# Editing a minibinder against a MIF4G domain-containing protein

The target is a MIF4G domain-containing protein from Amphimedon queenslandica.

Target sequence: STTTSSSSNVVHEPTALSTGGAIAPSSSGSDETIPVPTKKRREGGFDIKTAKQKIKQVMNENHSDFADILESSLKEIANKLFEAKIITRQVQKSPTYDAIASSFLAIMNLLDSKSDLEKHCVKYLEALSSVGGPIEFAANFLREKLTTALEGALQFELSVK

Starting minibinder sequence: LEFLKNLSKEKKKEIRKFLRFFKKKMKEYAEKHGLSFEEAVSKYAEKLKSVIESFLDEEELKEKKREVKGFSDEEKEKLFFSLA

Backbone model:
Amino acid sequence: STTTSSSSNVVHEPTALSTGGAIAPSSSGSDETIPVPTKKRREGGFDIKTAKQKIKQVMNENHSDFADILESSLKEIANKLFEAKIITRQVQKSPTYDAIASSFLAIMNLLDSKSDLEKHCVKYLEALSSVGGPIEFAANFLREKLTTALEGALQFELSVK
Amino acid sequence: LEFLKNLSKEKKKEIRKFLRFFKKKMKEYAEKHGLSFEEAVSKYAEKLKSVIESFLDEEELKEKKREVKGFSDEEKEKLFFSLA
């Protein structure tokens, strides 16, 4: 069977010519040279960019397992996630796990504080847990994976009973 | 067991999906924590029971409880994994 839809992509991307050395470009006249601020990552503080990367990695690594286990409950899951404002009504009406996971990650990428990121993850986990049964078990496992990957930097206290 | 035979095809399919997921996650948990698979499953035995029971209506649940009366936790776990 033929499945191919060709993608026309550049096979090799040329590198920008700005590699000509640190000397030439960023100097503006003389003594008032304004160096581009280069900030090293600070140790010991919460690094939201790294946290988002780890959350995305956990979601991606477990994508197929979650797609499979959540498949038969997608409608109830979507209802809970819409109530939690994680997905749009369009996704709610025709839910797929891909759309749900993408919606979670898209909102995550807009967040810029530890507290907001933590609350977003809690909302997602609470929505899944509120479905109960195998979905709640899967949510608890995701919670453990996230906590481990983040080395405890976020705390996911769920209020679902 | 008769309660397993009487479950609808749809319920059996969903239970099998869950058991595949559960087995996979217990293997990962056991490897991470230096446990045998059986030790990992034992730590999650009550959650396993709760999830399996969530697939059952009230009559099916009564039948399960009657049929497995006297079984050890290990025997119950073996029976459920035989579905997968």

All structures and effects on binding described here are computed, and none has been tested experimentally.

## Design 1: A45G and V51G

The binder edits A45G and V51G score far below the starting design. Both lie in helix 3, where V51 rests against target G133 and P134; glycine only grazes them. Position 45 has no lasting target contact in either form. Although binder M26 and K32 gain some packing, the lost valine contact and the flexibility of two helical glycines probably cost more. The starting sequence remains the working design.

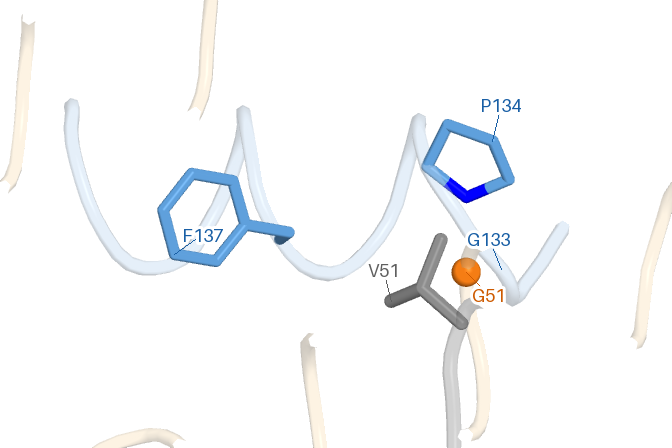
V51G near target G133, P134 and F137, with the old side chain gray, the new one orange and target residues blue. These views use one predicted model apiece and draw its polar contacts as dashes; only those that persist from model to model count as bonds in the text.

## Design 2: F21T, K24S and Y44F

Together, F21T, K24S and Y44F bring a large predicted loss and are dropped. In the working design, F21 of helix 2 nestles among target D65, F66, I69, F137 and A138. Nearby K24 forms a salt bridge with target D65, while Y44 in helix 3 touches target F137 and hydrogen-bonds to E144. The variant cannot be placed reliably on the target. Losing the F21 ring is a plausible cause, but a charge and a hydroxyl disappear with it.

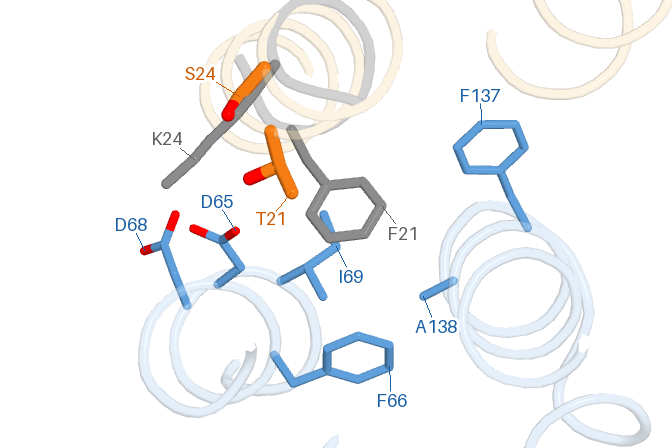
F21T and K24S, laid onto the earlier design's pose, near target D65, F66, I69, F137 and A138.

## Design 3: E14Q, S54T and F55Y

With E14Q, S54T and F55Y, the modelled interface deteriorates. In helix 2, the hydrogen bond from E14 to target S72 gives way to simple packing. In helix 3, S54 brushes target G133 and P134, whereas threonine brushes only G133; Y55 meets P134 as phenylalanine did. These small shifts single out no cause, and none of the edits is kept.

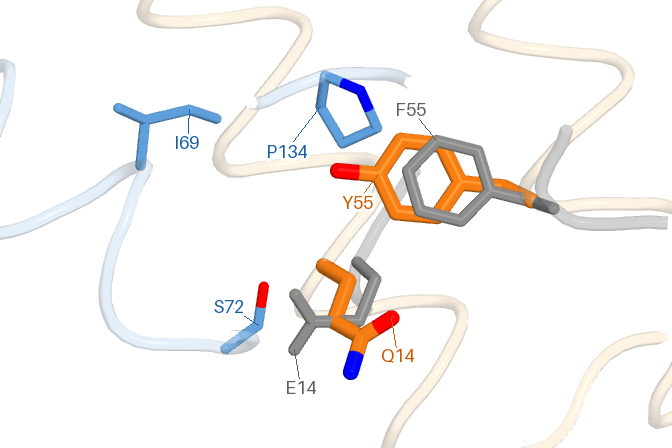
F55Y and E14Q beside target I69, S72 and P134.

## Design 4: E14D and S54A

The pair E14D and S54A is predicted to weaken binding greatly. The shorter aspartate hardly reaches target S72 and loses the hydrogen bond, while alanine gives up serine's faint contact with target G133 and P134. The loss is larger than these contacts would suggest. The working design is unchanged.

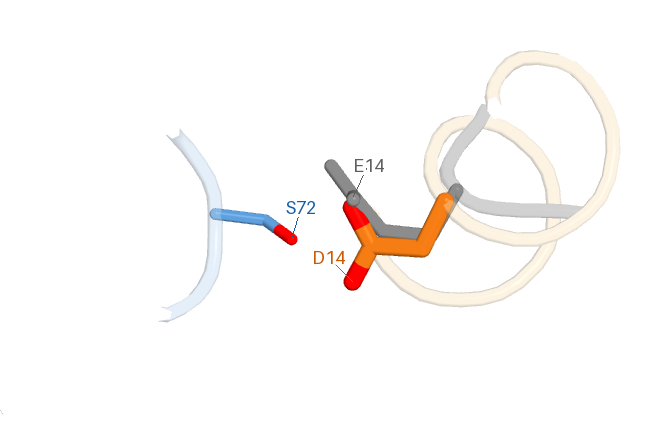
E14D beside target S72.

## Design 5: E14D, K25A and F55M

Combining E14D, K25A and F55M yields a predicted gain. In helix 2, K25 had hydrogen-bonded to target N62, formed a salt bridge with D65 and touched F141. Alanine gives up the polar links and sits against target F137 and F141. Binder F21 and E28 now reach F141 too, suggesting that a small side chain lets the helix settle closer to this ring. M55 preserves the contact with target P134.

Elsewhere, binder K17 gains a salt bridge to target D68, E28 no longer lies near the like-charged target D65, and Y44 loses its hydrogen bond. D14 again hardly reaches target S72, so that hydrogen bond appears dispensable. No edit can take sole credit, and all three enter the working design.

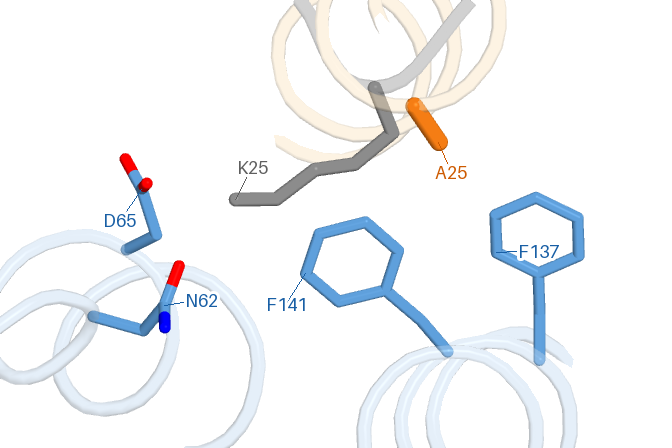
K25A among target N62, D65, F137 and F141.

## Design 6: E28K and K32G

The variant with E28K and K32G scores below the working design and is set aside. Both edits fall in helix 2. Reversing the charge at 28 replaces a salt bridge to target K145 with one to D65, adds hydrogen bonds to N62 and the backbone of E61, and keeps the F141 contact. Glycine at 32 removes a hydrogen bond to target T148. Binder K24 also stops packing against target D65, and A25 against F137, so the new polar links may come at the expense of the helix's fit.

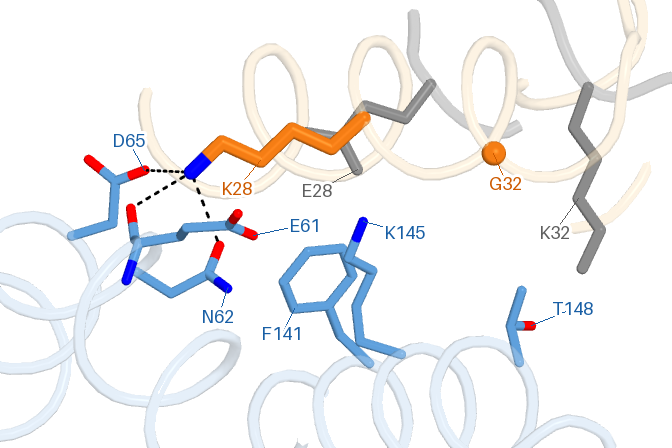
E28K and K32G with target E61, N62, D65, F141, K145 and T148.

## Design 7: Y29K and E38D

Introducing Y29K and E38D leaves predicted binding about the same. K29 in helix 2 forms a salt bridge with target E144, where tyrosine had no lasting contact. Position 38 in helix 3 stays off the interface. An exposed salt bridge may barely repay the cost of taking its charges away from water. Neither edit is retained.

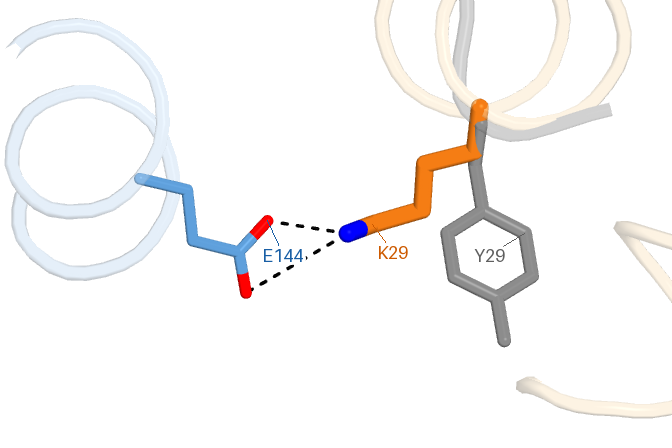
Y29K beside target E144.

## Design 8: K64Y and F80L

The modelled interface improves with K64Y and F80L. These positions, in helices 4 and 5, make no sustained target contact before or after, and binder K17 even loses its salt bridge to target D68. The contacts do not explain the gain, though an effect on the binder's own fold is possible. Both edits join the working design.

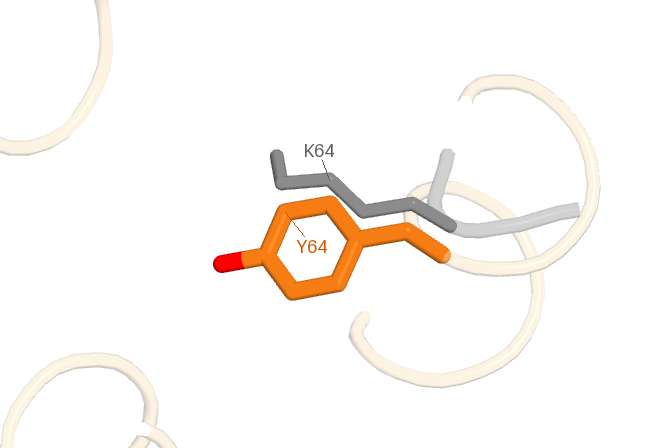
K64Y, with no target residue close enough to draw.

## Design 9: S42L and V51G

A predicted loss follows from S42L and V51G, and both are discarded. Position 42 in helix 3 stays clear of the target, while glycine at 51 again gives up most of the packing against target G133 and P134. Both designs containing V51G fare poorly, which suggests that valine's compact hydrophobic side chain matters, although it is never changed alone.

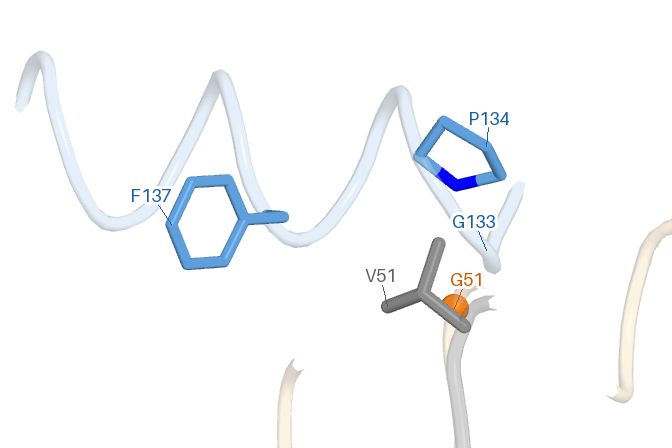
V51G near target G133, P134 and F137.

## Design 10: F18G, F21Y and F22W

The edits F18G, F21Y and F22W score far below the working design, which stays in place. The three phenylalanines of helix 2 all contact target F137; F18 also covers target I69 and P134, and F21 spans the patch from D65 to F141. No trustworthy binding pose emerges for the variant. Glycine removes a ring, tyrosine adds a hydroxyl in largely nonpolar surroundings, and tryptophan needs more room. Any of these could spoil the fit.

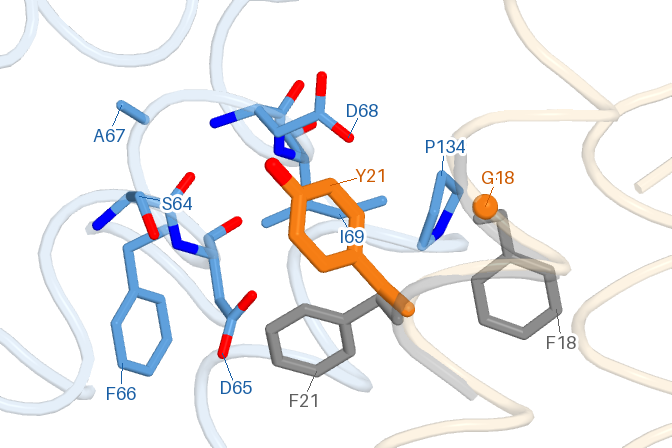
F21Y and F18G, laid onto the earlier design's pose, near target D65, F66, I69 and P134.

## Design 11: N6K, K43N and V68T

Predicted binding hardly changes with N6K, K43N and V68T. These binder positions, in helices 1, 3 and 4, lack persistent target contacts with either side chain, which is consistent with their tolerance of these polar replacements. The edits are not carried forward.

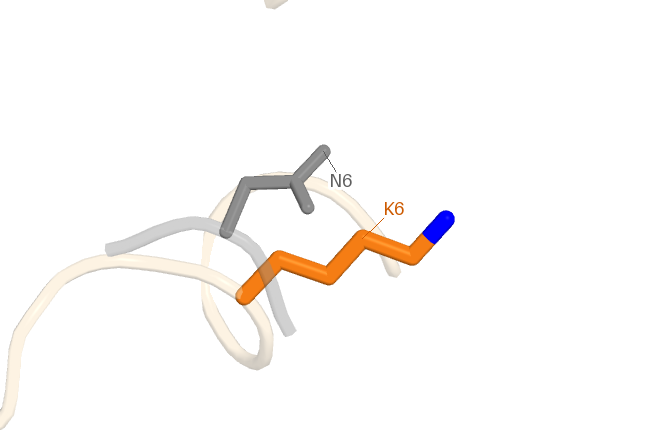
N6K, with no target residue near enough to show.

## Design 12: F18L and F21I

Making F18L and F21I is predicted to weaken binding sharply. The original rings cover the target's nonpolar patch around I69 and F137, and without them the binder's placement becomes uncertain. Leucine and isoleucine are hydrophobic too, so hydrophobicity alone seems insufficient: the size and flat shape of one or both rings probably matter. The working design keeps its phenylalanines.

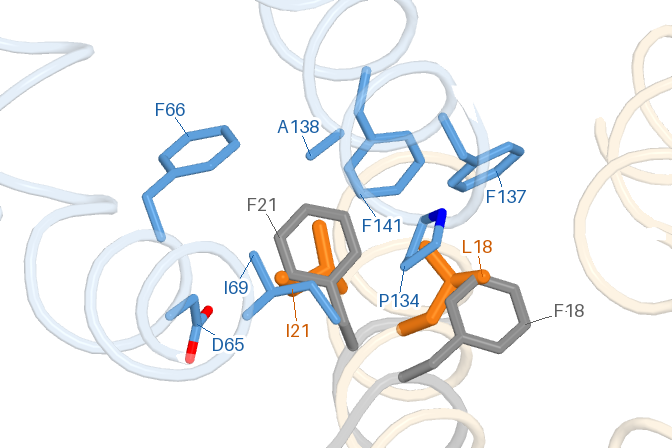
F21I and F18L with target F66, I69, P134, F137, A138 and F141.

## Design 13: D14Q, E28Y and K32Q

The combination of D14Q, E28Y and K32Q scores level with the working design and is not adopted. Q14 makes fuller contact with target S72. Y28 lies against target F141 and K145, replacing the salt bridge with packing, while Q32 loses the hydrogen bond to target T148. Binder K17 regains its salt bridge to target D68. Gains and losses may cancel, but neither polar link at 28 or 32 appears essential.

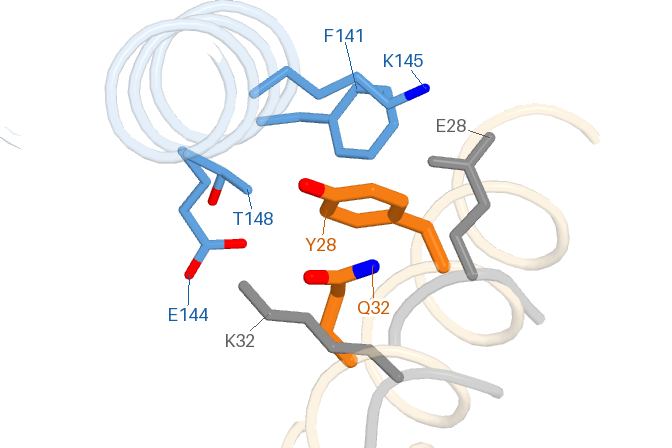
E28Y and K32Q near target F141, E144, K145 and T148.

## Design 14: A25N, K47I and K69E

The modelled interface deteriorates markedly under A25N, K47I and K69E, so the working design stands. N25 touches target F141 but loses F137. Binder F21 loses F141 as M26 and Y44 gain it, suggesting a shift in the fit. I47 in helix 3 meets target F137 as lysine did, and binder loop position 69 stays off the interface. Asparagine, polar and less suited to helices than alanine, is a reasonable but unproven suspect.

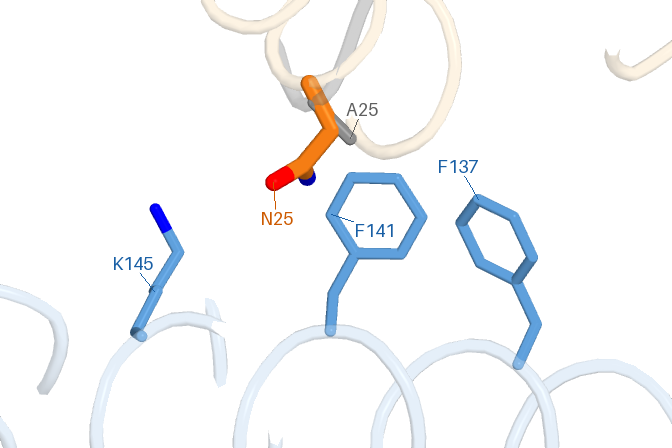
A25N beside target F137, F141 and K145.

## Design 15: Y29K and K47E

With Y29K and K47E, there is no clear predicted gain or loss. K29 again pairs with target E144 without evident benefit. E47 rests against target F137 as lysine did, suggesting that this contact relies on the side chain's carbon atoms more than its charge. Neither edit is kept.

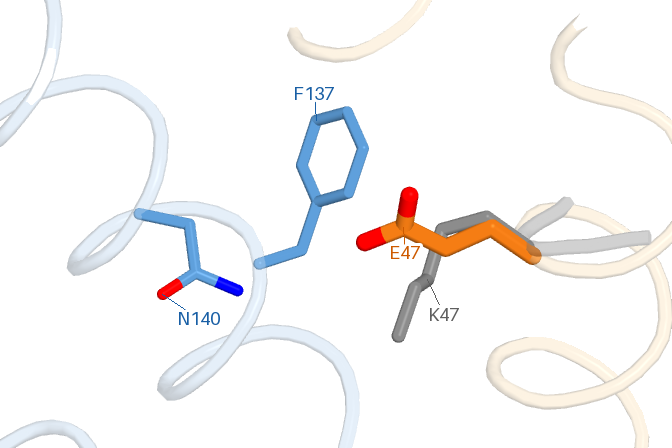
K47E beside target F137 and N140.

## The final design

Design 8 is the best overall, carrying E14D, K25A, F55M, K64Y and F80L. It scores far above the starting design, and its interface is predicted with confidence.

Final sequence: LEFLKNLSKEKKKDIRKFLRFFKKAMKEYAEKHGLSFEEAVSKYAEKLKSVIESMLDEEELKEYKREVKGFSDEEKEKLLFSLA

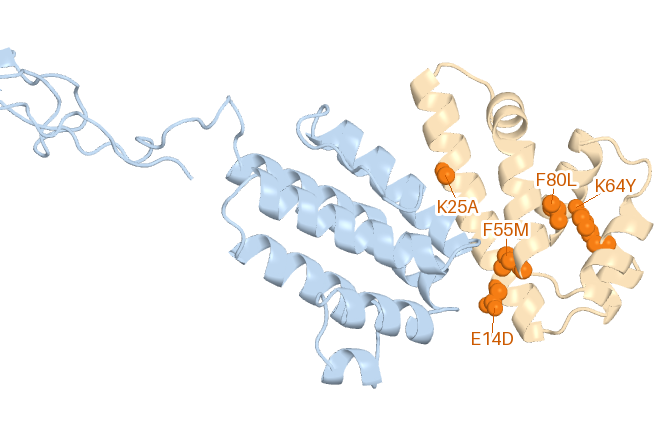
The final complex, with the target pale blue, the binder pale orange and side chains that differ from the start as orange spheres.

## What this target wants from a binder

The predictions favor an aromatic core on binder helix 2, with F18, F21 and F22 covering the target's nonpolar patch of F66, I69, P134, F137, A138 and F141. Alanine at binder position 25 suits the close approach to target F137 and F141. On helix 3, V51 and M55 supply hydrophobic cover around target P134, and position 47 accepts either lysine or glutamate against target F137.

Around this core, binder K17, R20 and K24 complement target E71, D68 and D65, respectively. The links from binder E28 to target K145 and from K32 to T148 appear replaceable, and an extra salt bridge to target E144 offers no predicted advantage. Binder Y64 and L80 are favored as a pair, for reasons the interface does not reveal.

The predictions argue against replacing the core phenylalanines, especially F18 and F21, and against glycine at 51. They also suggest caution with asparagine at 25, with replacing S54, and with combining E28K and K32G. Each of these warnings rests on edits made in groups.